The target was a bacterial protein of the DinB superfamily. Its binding site spanned helices and loops, combining a hydrophobic surface with a group of histidines.

Target sequence: MFVRYQKLNEDHIERYLRRVESIPLNRRPLWGGMDAGQMFAHLRRSLELALGDYPEPDHSIWLTRIIGRIVFTPIPWPHGKIKSPGYFFPETIEGEPERRRLLEMMQKFVRETQENPNRIIASPQFGPMNMLRWSKVLGRHFEHHLRQFGV

Starting minibinder, 71 residues: ELKALEKEVFENANSSPEVRFKIYKKVEKVTNKEIEKIKKSGGSSAKDQIKKLLIFALGLTAILVLSMFSN

This is the structural model for those sequences.
């Protein structure tokens, strides 16, 4: 089943913000092992990467760059038991503060992509991407995890 | 040879990013070698063989990459 999503941009940001706001902190995910606070932190870190705030080395290869182009499509992602390594999540995550940080970073991302649409930031897996590509990747990534929590 | 990596890929789909980076770089190295072997042998089916190889290599790579995002 194809997954419909929108770019994370000025035209669609309000809908994504409302969906993030709507998640009860104690809601169990429909797949995977993250709780809501962990999911908020996970999405926040993807925005930090997109903005170059905490750069990671470029580990991309030609195969992963091709996969990065596929990620921009509505093709379904696997719903798995795959857990992120522990070093990507703090031992304790307070859900409501992390939701607030996520909401703030979402708005920051949209503002900065409007101001610098041609900025290039490397994804660790997908290599250099401009802000339009980041907005598509993040939109698809947000859609995946928002659906993970039923919203 | 690429088929032999399939087991390693599936066994490590939940491994750390560093382990996954190493494995898909290994997939790239093996894929490049197999492409060169097919080109050297030539023949009318070389393009089809390379296409099938690339689809398989992309599949293995996708397992390693998308698992980082699909939690």
């Amino acid at each position: 089943m194809f997954v419909r999503y929108q770019k994370l941009n000025e035209d669609h940001i309000e809908r994504y913000l409302r969906r993030v706001e709507s998640i009860p902190l104690n809601r169990r995910p429909l797949w995977g092992g993250m709780d809501a606070g962990q999911m908020f932190a996970h999405l926040r870190r993807s925005l930090e990467l997109a903005l170059g705030d905490y750069p990671e080395p470029d580990h991309s290869i030609w195969l992963t760059r091709i996969i990065g182009r596929i990620v921009f499509t509505p093709i379904p992602w696997p719903h798995g038991k795959i857990k992120s390594p522990g070093y990507f999540f703090p031992e304790t995550i307070e859900g409501e503060p992390e939701r607030r940080r996520l909401l703030e970073m979402m708005q920051k991302f949209v503002r900065e992509t409007q101001e610098n649409p041609n900025r290039i930031i490397a994804s660790p897996q997908f290599g250099p991407m401009n802000m339009l590509r980041w907005s598509k990747v993040l939109g698809r990534h947000f859609e995946h995890h928002l659906r993970q929590f039923g919203v | 040879e690429l088929k032999a990596l399939e087991k390693e890929v599936f066994e490590n789909a939940n491994s750390s990013p560093e382990v996954r980076f190493k494995i898909y770089k290994k997939v790239e190295k093996v894929t490049n070698k197999e492409i060169e072997k097919i080109k050297k042998s030539g023949g009318s089916s070389a393009k089809d063989q390379i296409k099938k190889l690339l689809i398989f290599a992309l599949g293995l790579t996708a397992i390693l990459v998308l698992s980082m995002f699909s939690n």

Initially, binder helices 2 and 3 lay against target I61, W62, L63, T64 and I67, while the binder's C-terminal end reached target W77, H141, H144 and H145. All structures and outcomes below were computed from predicted models of the interface, and none was measured.

The first candidate, Y24H, was predicted to bind far worse than the start. In helix 2, the tyrosine had packed against target I61 and T64 and hydrogen-bonded to the H59 backbone. With histidine the binder could not be placed reliably, suggesting that the smaller, more polar ring was a poor substitute.

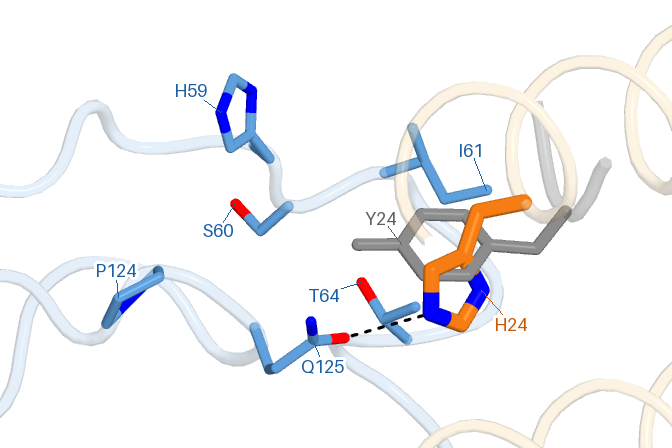
Y24H, with the old side chain gray, the new one orange, and target residues including H59, I61 and T64 blue. Only one of the repeated predictions is pictured each time, with dashes for its possible hydrogen bonds; the text counts only contacts that most of the models share.

The pair M68E and S70A was favored by the calculation and carried forward. In helix 3, glutamate only grazed target Q125, where methionine had packed. In the terminal loop, alanine rested on target W77 instead of P78 and kept the backbone hydrogen bond to H144. A methyl group plausibly suited the indole ring, but neither swap was tested alone.

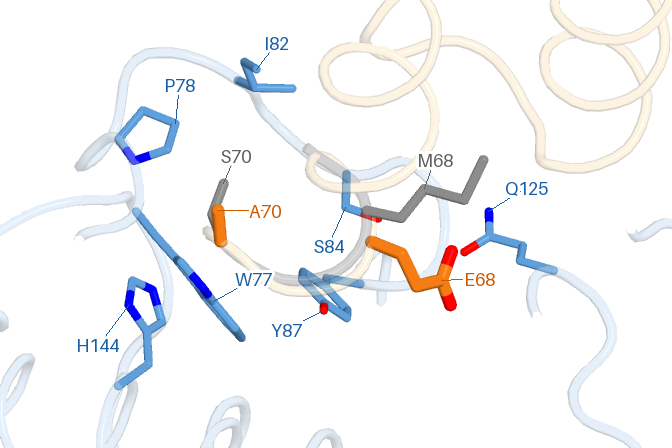
M68E and S70A near target W77, P78, Q125 and H144.

Combining N14R with I63A was predicted to weaken binding greatly. The loop arginine gained packing on target P85, while position 63 in helix 3 stayed at the fringe of target I82. Binder Y24 and K25 lost their hydrogen bonds to target H59, so the cost may have arisen along helix 2.

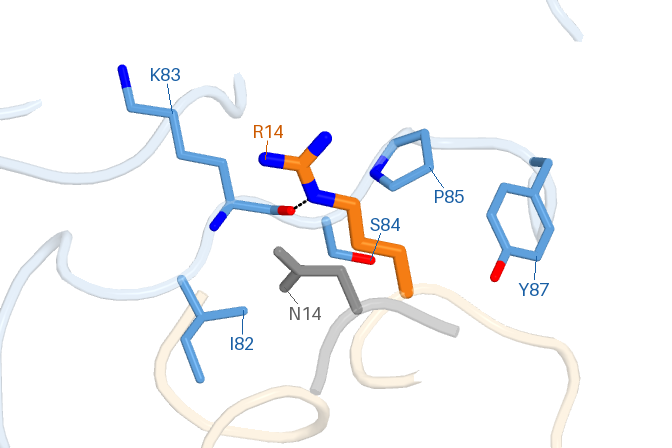
N14R beside target I82, K83, S84 and P85.

A candidate with R20E and L64M was far inferior by the score. These residues, in helices 2 and 3, had lightly brushed target Q125, and neither replacement held a steady contact. The hydrogen bonds to target H59 again disappeared, as did packing of binder F21 on Q125. The charge reversal could not be separated from its companion swap.

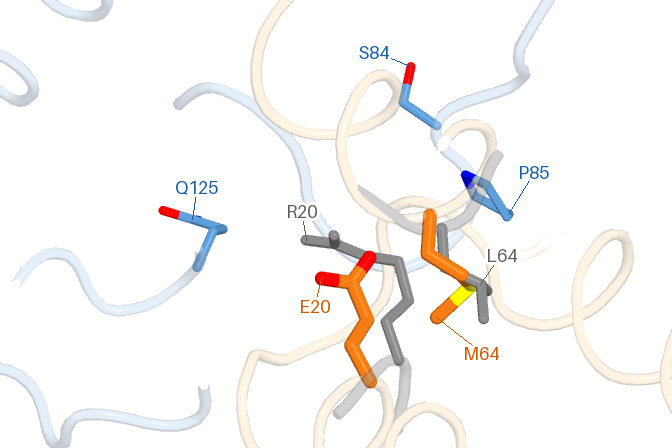
R20E and L64M with target S84, P85 and Q125.

P17M was disfavored by the calculation. In the best design so far, this helix 2 proline had no persistent target contact, and methionine only skimmed target P124. The contacts did not explain the result, although proline's rigidity may have helped shape the start of the helix.

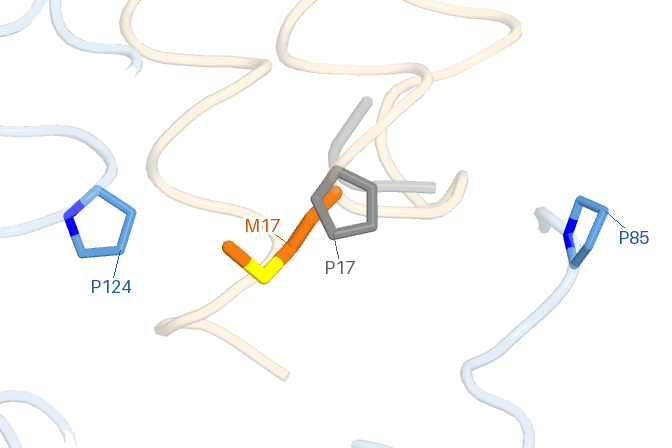
P17M near target P85 and P124.

I50L was predicted to bind better and was kept. Neither side chain at this helix 3 position made steady contact with the target. Elsewhere, binder I35 gained packing on target W62, while binder E28 lost a hydrogen bond to it. Any benefit was probably indirect, perhaps reflecting leucine's greater preference for helices.

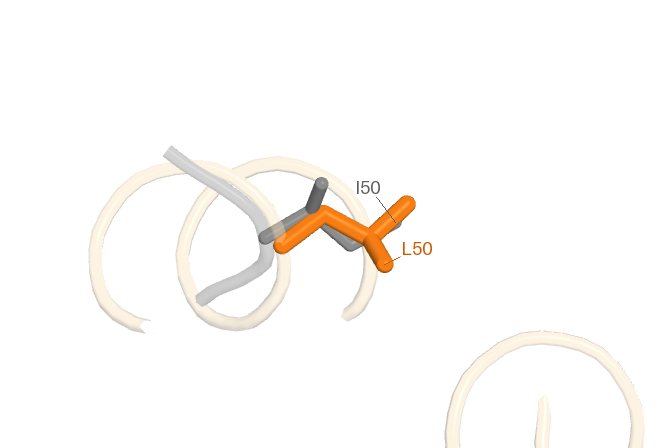
I50L, with no target residue close enough to be drawn.

The loop swap N14G was predicted to strengthen binding and was also retained. Asparagine had grazed target I82, and glycine made similarly faint contact with K83, P85 and Y87. Hydrogen bonds formed from the binder's F69 backbone to target H141 and from binder N71 to target S84. Glycine's conformational freedom may have let the binder settle differently.

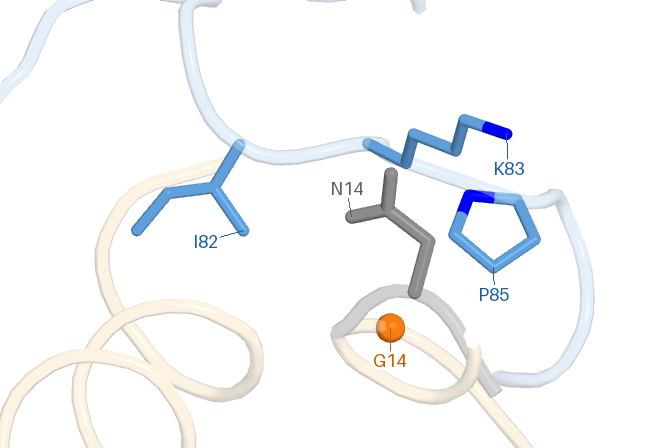
N14G beside target I82, K83 and P85.

With E28F, the design was expected to be a much weaker binder. The helix 2 glutamate had lain against target I61 and W62 and hydrogen-bonded to the W62 backbone. Phenylalanine is bulkier and cannot make that bond, which may explain why no dependable binding arrangement emerged.

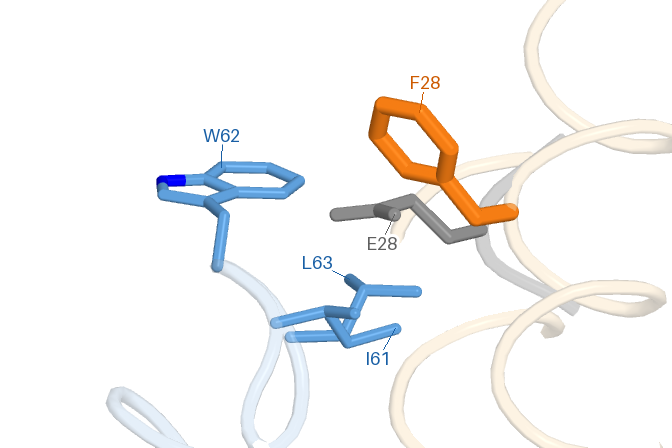
E28F next to target I61, W62 and L63.

Together, R20K and E36A in helix 2 were superior by the score and gave the new best design so far. Lysine gave up arginine's packing on target F88, and position 36 had no steady contact before or after. Binder F21 gained packing on target Q125, and binder Y24 on target H59. Better seating of these rings may have outweighed losses elsewhere, including the bond from binder E28 to the target W62 backbone, but neither swap could be credited alone.

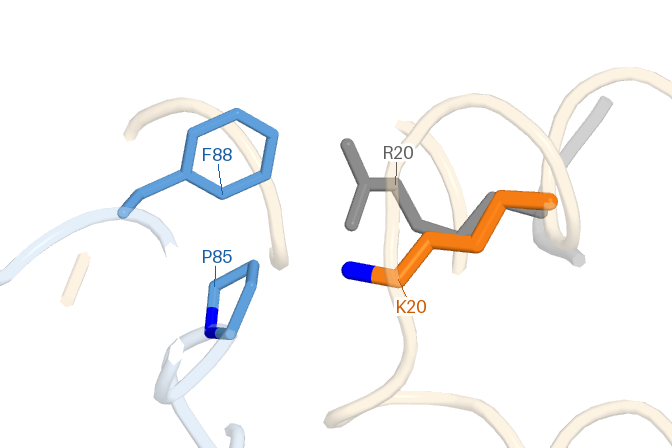
R20K near target P85 and F88.

A70V left predicted binding about the same and was not adopted. Valine kept the packing on target W77 and added I82, while its backbone hydrogen bond moved from target H144 to S84. Binder F69 lost its packing on W77, so gains and losses may have cancelled.

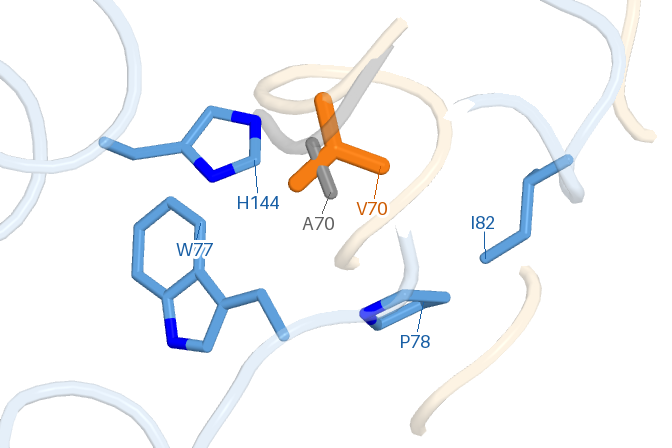
A70V among target W77, P78, I82 and H144.

L54K with A70M was strongly disfavored by the calculation. The helix 3 leucine had packed against target W62, which lysine scarcely reached. Methionine lay on target P78 and I82, without alanine's contacts to W77 and H144. Either a charge in a hydrophobic contact or a long side chain at position 70 could have been responsible.

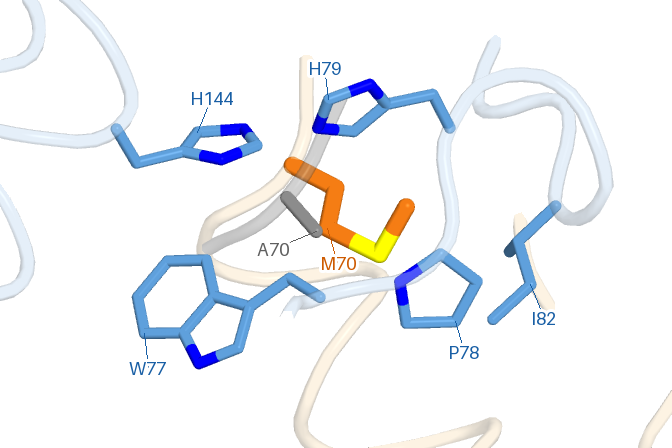
A70M with target W77, P78, I82 and H144.

The candidate carrying L54W and A62W was predicted to bind far worse. Both helix 3 positions reached further, with 54 adding target I66 to W62, and 62 adding target V71 to I67. However, binder Y24 lost its packing on target H59 and Q125, and binder T31 on target L63. The large rings may have wedged helix 2 out of position.

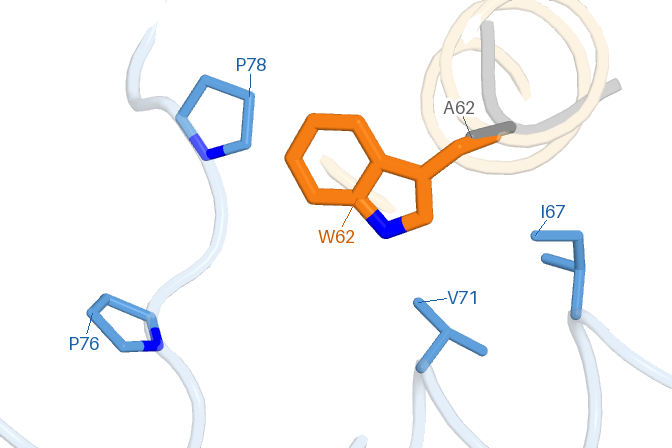
Binder A62W near target I67, V71, P76 and P78.

Pairing E68K with F69W was predicted to weaken binding sharply. At the end of helix 3, the lysine's backbone bonded to target H42, and tryptophan kept most of phenylalanine's contacts while adding target V137 and a hydrogen bond to Q125. Yet binder P17 came away from target Y87, and binder F21 from target P124 and Q125. Local gains again seemed to come at the expense of helix 2.

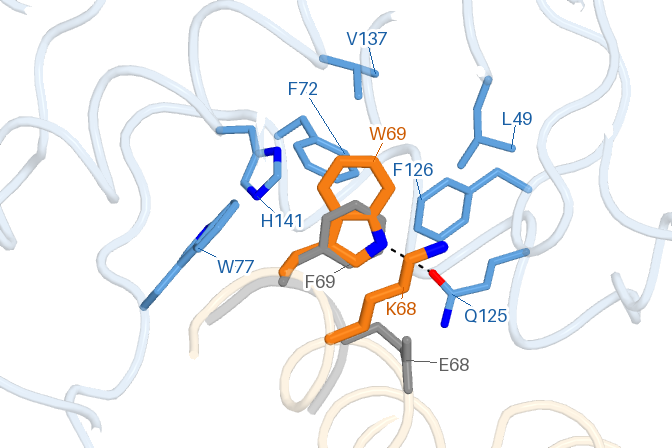
E68K and F69W among target F72, W77, Q125, F126, V137 and H141.

A70Q was inferior by the score. Glutamine preserved the backbone hydrogen bond to target H144 but lost the packing on W77. Since alanine and valine both made that contact and fared alike, a compact nonpolar side chain appeared to suit this spot.

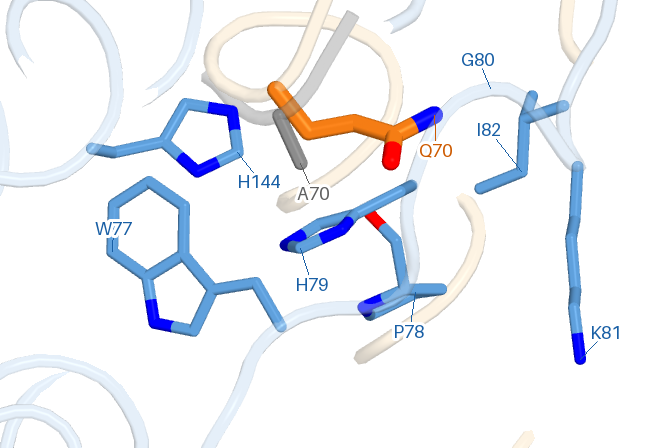
A70Q beside target W77, P78, I82 and H144.

The F69T candidate was expected to be a weaker binder. Threonine retained contact with target F72, W77 and H141 and the backbone bonds to H141 and H145. It hydrogen-bonded to Q125 instead of packing there and no longer reached F126. A small polar group probably filled this aromatic pocket less well than a phenyl ring.

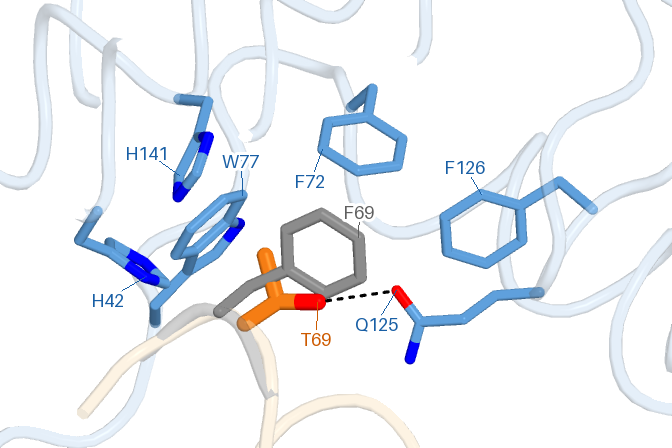
F69T among target F72, W77, Q125, F126 and H141.

F21L together with E68M was heavily disfavored by the calculation. In helix 2, leucine held on to target H59 but lost P124 and Q125, while the restored methionine packed against Q125. Binder Y24 also lost packing on H59 and Q125, though it regained its bond to the H59 backbone. Removing the broad ring was a plausible cause, but was not tested alone.

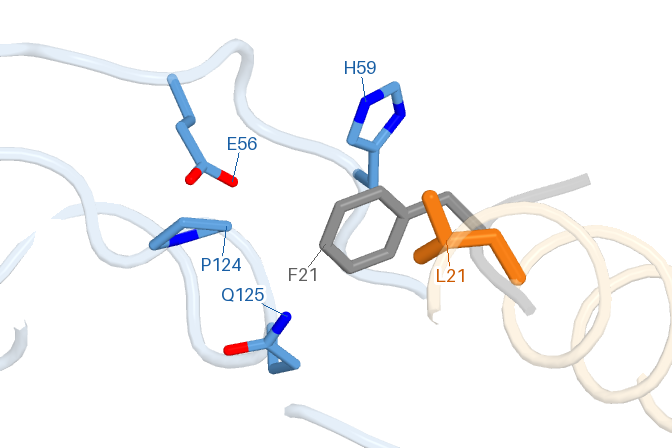
F21L near target E56, H59, P124 and Q125.

With S15W and A62M, the design was predicted to bind much worse. The loop tryptophan merely brushed target P85, whereas serine had brushed Y87 too. Methionine extended from target I67 to V71, but binder F21 lost packing on target Q125 and binder Y24 on target H59. This resembled the A62W candidate and suggested limited room at binder position 62, although both candidates carried another swap.

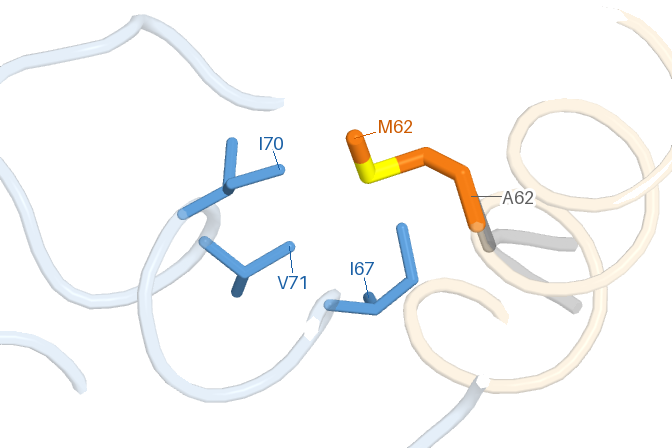
A62M beside target I67, I70 and V71.

A13S combined with L66N was far inferior by the score. The loop alanine had only grazed target I82 and K83, whereas the helix 3 leucine had nestled against target V71, W77 and P78. No reliable placement was found for this candidate. A polar amide facing that hydrophobic patch was the likelier cause, though A13S could not be excluded.

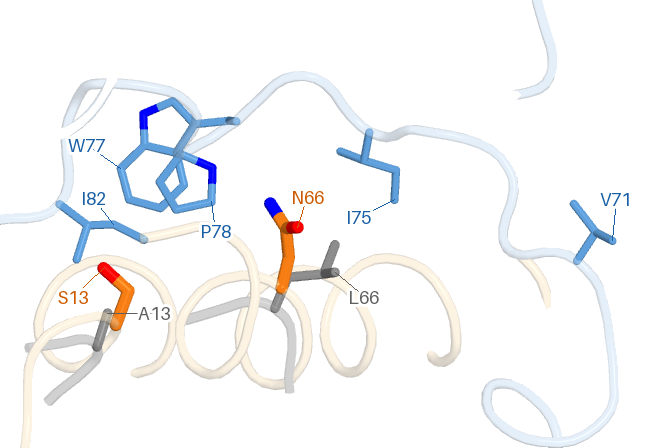
A13S and L66N with target V71, W77, P78 and I82.

The best design overall carried N14G, R20K, E36A, I50L, M68E and S70A, and was predicted to bind far better than the start.

Final sequence: ELKALEKEVFENAGSSPEVKFKIYKKVEKVTNKEIAKIKKSGGSSAKDQLKKLLIFALGLTAILVLSEFAN

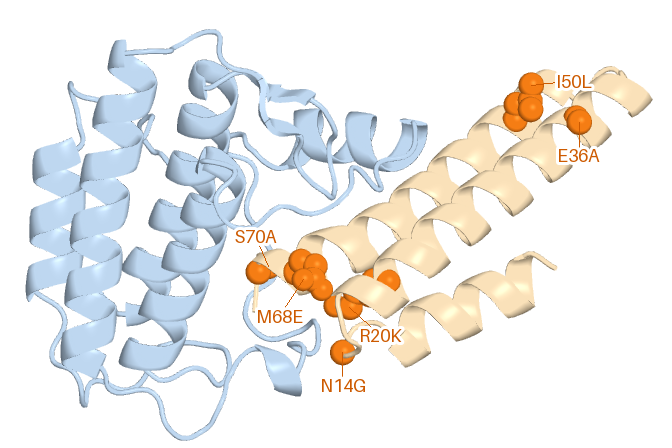
The final complex, with the target pale blue, the binder pale orange, and side chains that differ from the start as orange spheres.

For this target, the predictions favored aromatic binder residues at 21 and 24, spread across target H59 and Q125, and glutamate at 28 beside target I61 and W62. In helix 3, binder L54, A57, L58, T61, A62, V65 and L66 supplied a largely nonpolar face for the surface from target W62 to P78. Phenylalanine was preferred at binder position 69, in the pocket of target F72, W77, F126 and H141, followed by alanine or valine at 70. In the final design, the backbone at 69 and 70 bonded to the target histidines. Away from the main contacts, binder G14 and L50 were each favored.

The calculations argued against histidine at binder position 24, phenylalanine at 28, methionine at 17, threonine at 69 and glutamine at 70. Less certainly, because the swaps came in pairs, they also disfavored polar or charged residues at 54 and 66 and extra bulk at 62, where added contacts coincided with lost packing along helix 2.